# Side-chain replacements in a minibinder against a metal-dependent hydrolase

The target was a metal-dependent hydrolase, or possibly one domain of it.

Target sequence: MGEQPLTIGSAAEPVVEIRRSARRRRTVSAYRDGDRIVVLVPARLTKTQERTLVAEMVDKVQARDRRLRPSDAQLAARGQDLSARYLGGLARPTSVRWVDNQRSRWGSCTPLDGTIRLSSRLQGMPEWVVDYVLLHELAHLLQPGHGKSFWTLLSGYPHLERARGFLEGVAHTDGSGESVADDEPDVEDAPAG

Starting binder sequence: MSKEEAKEIMEEILHGEPDFIIILAEDAKDLMEQLKEEFGISEEELNEILKRKGIKIIIPKIQ

All structures and outcomes described here came from computation, with nothing measured by assay.

## 1. Mutant F20I + L24Y

When F20I + L24Y was applied to the starting binder, the first baseline, predicted contact with the target weakened. Binder F20 had paired its backbone with target A30 and rested against M57, K60, V61 and R64 on a target helix, whereas isoleucine only grazed A30 and Y31. The binder also shifted: loop residue 24 exchanged its backbone bonds to target R26 for one to V28, and its tyrosine lay against L53, E56 and M57. Either replacement could have disturbed the strand pairing, and neither was kept.

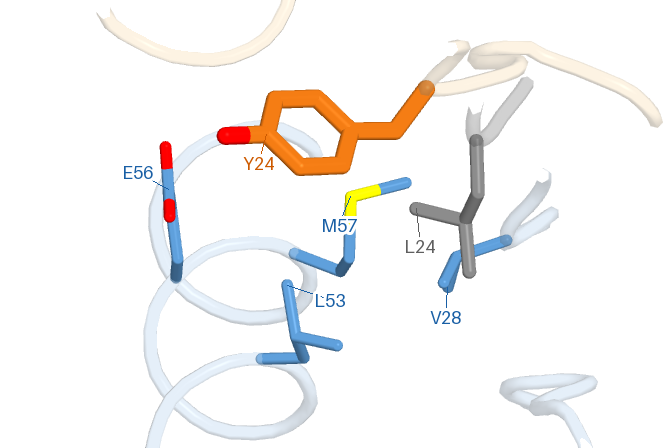
L24Y beside target V28, L53, E56 and M57, with the old binder laid onto the new pose (old side chain gray, new orange, target residues blue). These views use one predicted model apiece and draw its polar contacts as dashes; some don't hold up in repeat predictions, and the text doesn't count them.

## 2. Mutant D19Q

The model indicated that D19Q weakened the interface. On the binder's first strand, D19 had formed a salt bridge with target R64, packed against Y31 and hydrogen-bonded to the backbones of A30 and R32. Glutamine retained only a faint contact with A30. Losing the charge may have loosened this end of the strand in this setting, and the baseline was unchanged.

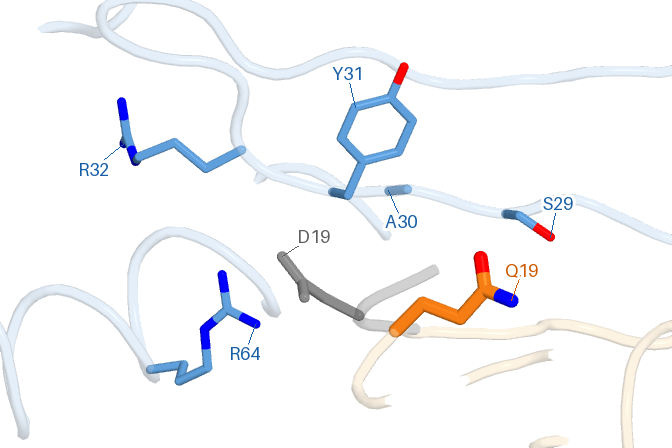
D19Q with target S29, A30, Y31, R32 and R64.

## 3. Mutant E8R + E12G

E8R + E12G in the binder was expected to lower affinity sharply. Both glutamates lay on the first helix: E8 hydrogen-bonded to the backbone of target R25, R26 and T27, while E12 formed a salt bridge with R24 and a hydrogen bond with S29. The mutant could not be placed reliably on the target and was discarded. Removing two acids and adding a positive charge beside an arginine-rich loop was plausibly unfavorable.

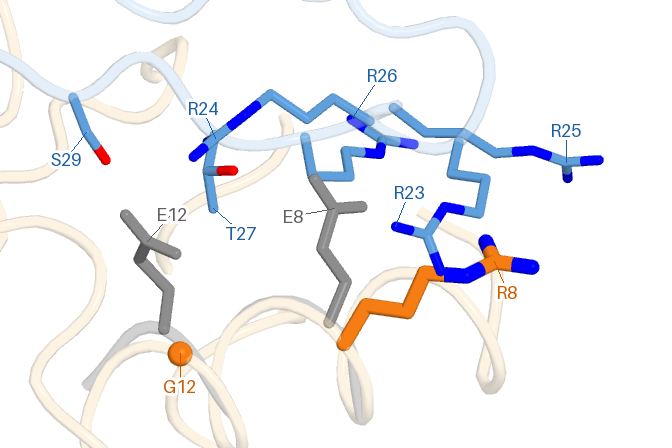
E8R + E12G laid onto the earlier design's pose, with target R23 to T27 and S29.

## 4. Mutant E5D

The E5D substitution enhanced predicted affinity. Binder E5, on the first helix, had touched target R25 and R26 but formed a salt bridge only with R26. Aspartate bridged to both, suggesting that the shorter side chain held its carboxylate in a better position between them. This mutant became the baseline.

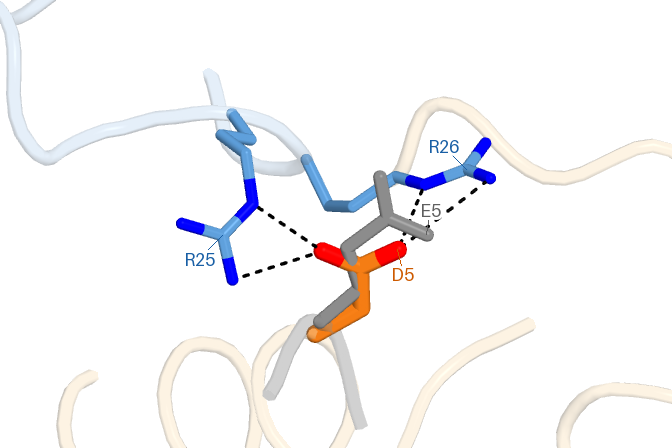
E5D with target R25 and R26.

## 5. Mutant E12R + L24V

With E12R + L24V applied, modelled contact with the target weakened greatly, and no dependable binding arrangement emerged. Arginine put a like charge where binder E12 had paired with target R24. Valine shortened a side chain that had reached target R26 and L53. Repulsion and poorer packing were both possible causes, and the pair was dropped.

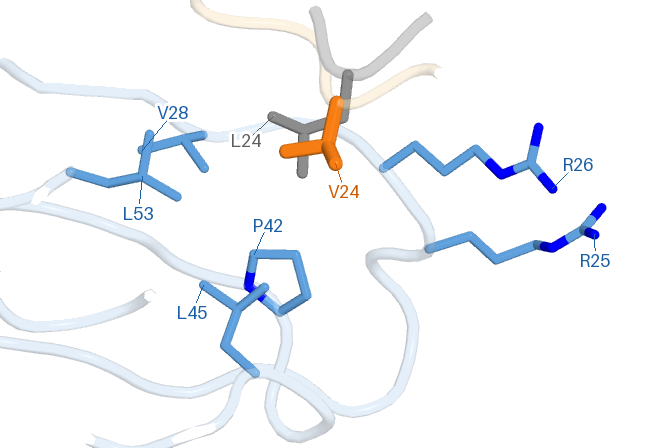
L24V with target R25, R26, V28, P42, L45 and L53.

## 6. Mutant E12F + L24Y

According to the model, E12F + L24Y severely weakened the interface, again leaving the binder's position uncertain. Phenylalanine could supply neither E12's salt bridge to target R24 nor its hydrogen bond to S29, and tyrosine brought a hydroxyl near target L53. Every mutant so far that removed the acid at binder position 12 had fared very poorly, although each carried a second replacement. The baseline stood.

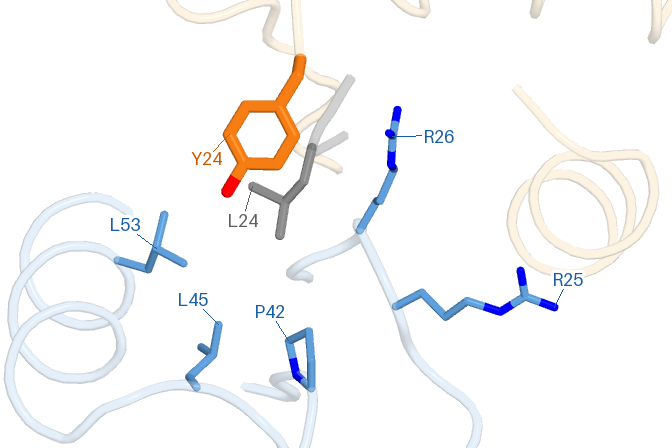
L24Y with target R25, R26, P42, L45 and L53.

## 7. Mutant E4F

E4F in the binder was expected to lower affinity. Neither glutamate nor phenylalanine at this first-helix position made lasting contact with the target, so the contacts did not explain the result. The binder did lose a negative charge near the target's basic loop, which may have mattered at longer range. E4 was retained.

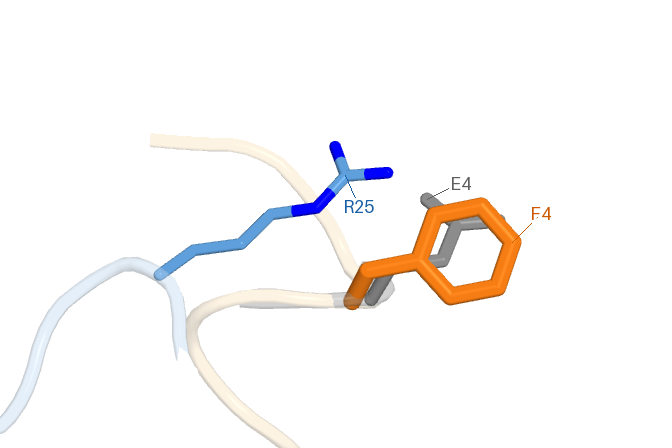
E4F with target R25.

## 8. Mutant D19Q + L24F

The D19Q + L24F double substitution greatly enhanced predicted affinity. Binder F24 kept the backbone bonds to target R26 and the packing against R26 and L53, while also reaching V28. Q19 lacked the salt bridge to target R64, but this time held its contacts with A30, Y31, R32 and R64. Elsewhere, binder E12 settled against target S29, and binder I22 lost contact with L53 and E56.

Because D19Q alone had been unfavorable, the phenyl ring filling a hydrophobic patch was the likelier source of the gain. However, L24F was not tested alone, and E5D was now present too. Both replacements entered the baseline.

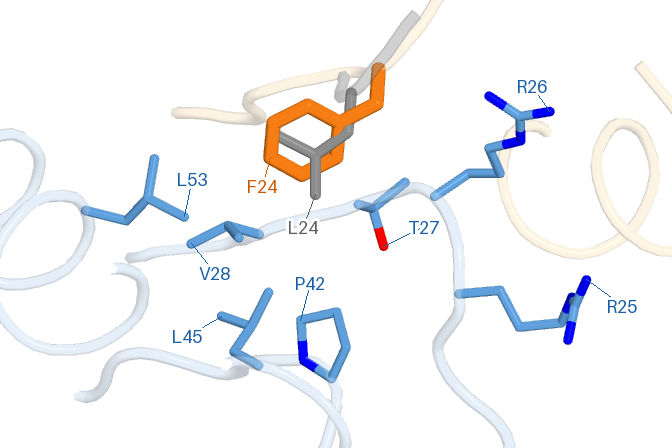
L24F with target R25 to V28, P42, L45 and L53.

## 9. Mutant Q19A + F20T

Once Q19A + F20T was introduced, predicted contact with the target fell steeply, and no credible complex was found. Alanine was too short to reproduce Q19's packing against target Y31 and R64. Threonine was small and polar where F20 had covered M57, K60, V61 and R64. The strand had probably lost too much side-chain support, and the mutant was set aside.

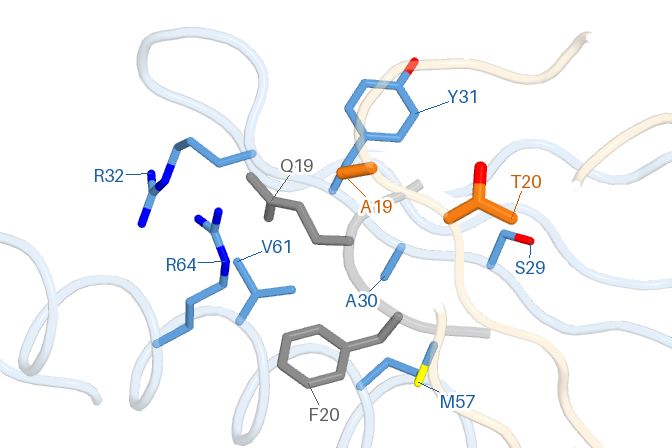
Q19A + F20T laid onto the earlier design's pose, with target S29 to R32, M57, V61 and R64.

## 10. Mutant E17D + P18A

The model suggested that E17D + P18A strengthened the interface. In the loop preceding the binder's first strand, E17 had made no consistent target contact, whereas D17 packed against target Y31. Alanine at position 18, like proline, only brushed target S29, A30 and Y31. The gain may have come from the new contact, from releasing proline's constraint on the backbone, or from both. The pair was carried into the baseline.

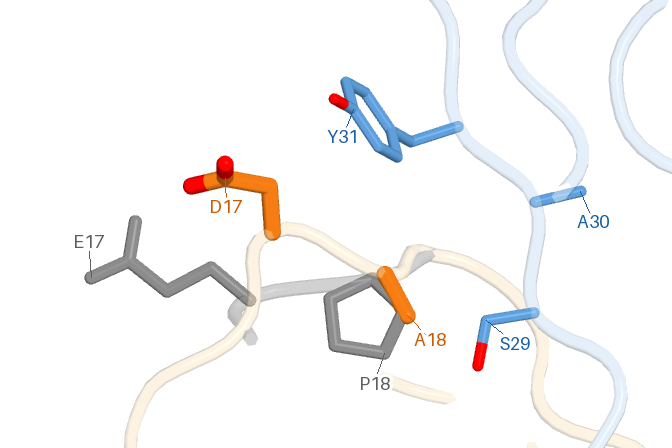
E17D + P18A with target S29, A30 and Y31.

## 11. Mutant Q19R

Q19R in the binder was expected to reduce affinity. Arginine preserved the backbone pairing with target A30, but lost glutamine's packing against Y31 and R64 and its hydrogen bond to the R32 backbone. It also placed a positive charge close to R64, a likely source of repulsion. A new contact between binder A18 and target S29 did not compensate, and Q19 stayed.

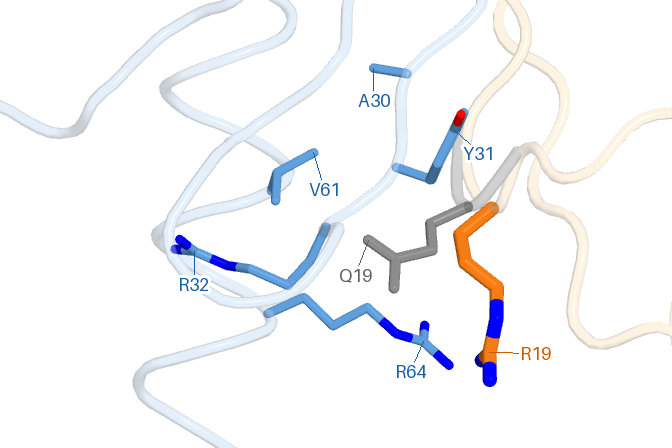
Q19R with target A30, Y31, R32, V61 and R64.

## 12. Mutant E12D + G54Y

The E12D + G54Y substitutions markedly reduced predicted affinity. Binder D12 kept the salt bridge to target R24 and hydrogen-bonded to T27 and S29, but no longer packed against S29. Loop residue G54 had skimmed target R64, while tyrosine found no stable partner. Binder E8 and I58 lost their packing against target T27 and K60, respectively, although binder I9 reached T27 and binder K56 formed a salt bridge with target E56.

These exchanges did not readily explain so large a loss. The shorter acid may have fitted less well, or the loop may have needed glycine's flexibility. Neither replacement was adopted.

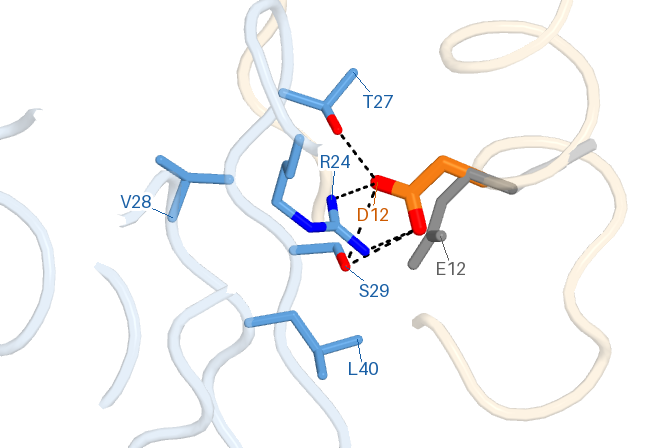
E12D with target R24, T27, V28, S29 and L40.

## 13. Mutant A18V + F24L

When A18V + F24L was applied, computed contact with the target weakened substantially. Binder V18 packed against target S29 and Y31 more closely than alanine had, but binder D17 lost its contact with Y31. L24 kept its interactions with target R26 while giving up V28 and L53, although binder I22 regained L53. The result supported a role for the phenyl ring, without excluding a penalty from valine. The baseline was retained.

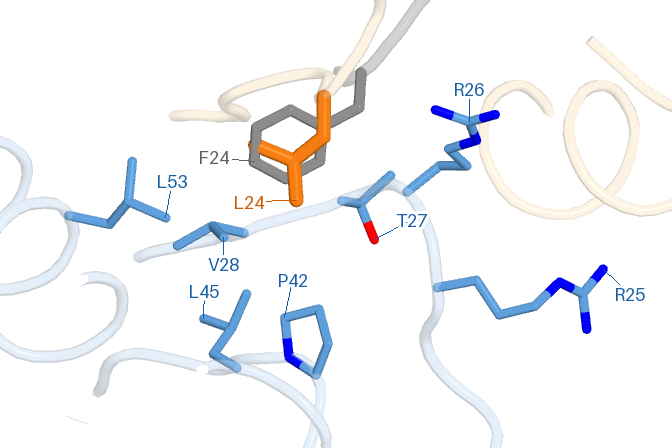
F24L with target R25 to V28, P42, L45 and L53.

## 14. Mutant I22F

In the model, I22F weakened the interface. Like isoleucine, phenylalanine at this binder strand position paired its backbone with target V28 and packed against V28 and M57, and it additionally reached L53. However, binder I9 lost contact with target R26, and binder F20 with M57. The larger ring appeared to gain its contact at the expense of others, so I22 remained.

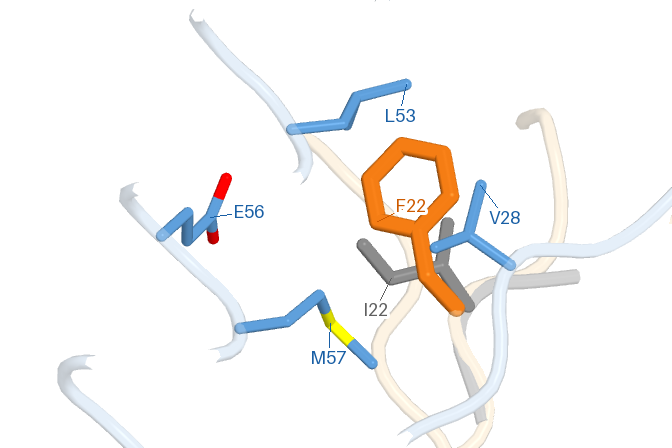
I22F with target V28, L53, E56 and M57.

## 15. Mutant Q19E + F24H

Q19E + F24H in the binder was expected to lower affinity considerably. E19 kept glutamine's contacts and restored a salt bridge to target R64. H24 still touched target R26, but lost its backbone bonds there and its packing against V28 and L53. Binder E26 and D27 now formed salt bridges with R26, whereas binder D5 lost that residue and binder E8 stopped packing against R24. The contacts pointed to the smaller, more polar histidine as the likelier cause, though it was not tested separately. The mutant was not kept.

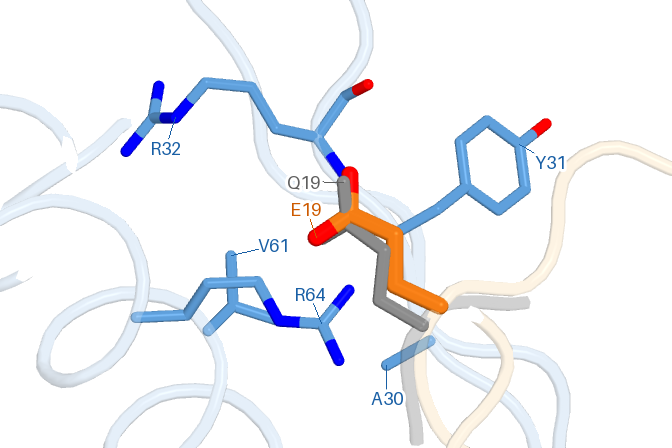
Q19E with target A30, Y31, R32, V61 and R64.

## What the predictions favored

The best design was mutant 10, which carried E5D + E17D + P18A + D19Q + L24F. Its interface was modelled with confidence, and it was predicted to bind far better than the starting binder.

Final binder sequence: MSKEDAKEIMEEILHGDAQFIIIFAEDAKDLMEQLKEEFGISEEELNEILKRKGIKIIIPKIQ

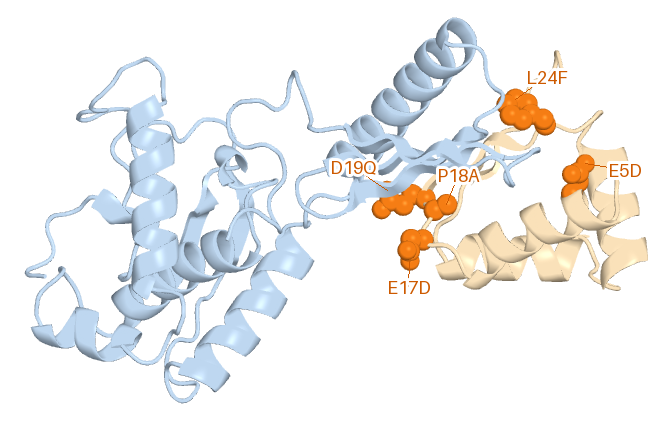
The final complex, with the target pale blue, the binder pale orange and the side chains that differ from the start as orange spheres.

The predictions favored an acidic binder helix facing the target's R24 to R26 loop, with aspartate at position 5 and glutamates at 8 and 12. They also favored backbone pairing from binder positions 19 to 24 along target R26 to A30. Hydrophobic side chains supported this pairing: F20 against target M57 and V61, the more compact I22 against V28 and M57, and F24 against V28 and L53. Near target Y31, the preferred binder combination was D17 with A18, followed by Q19, whose lack of a salt bridge was tolerated alongside F24.

The predictions disfavored arginine at binder position 19 and phenylalanine at 4 or 22. On the evidence of paired replacements only, they also argued against changing E8, E12 or G54, shrinking F20, or replacing F24 with a smaller or more polar side chain.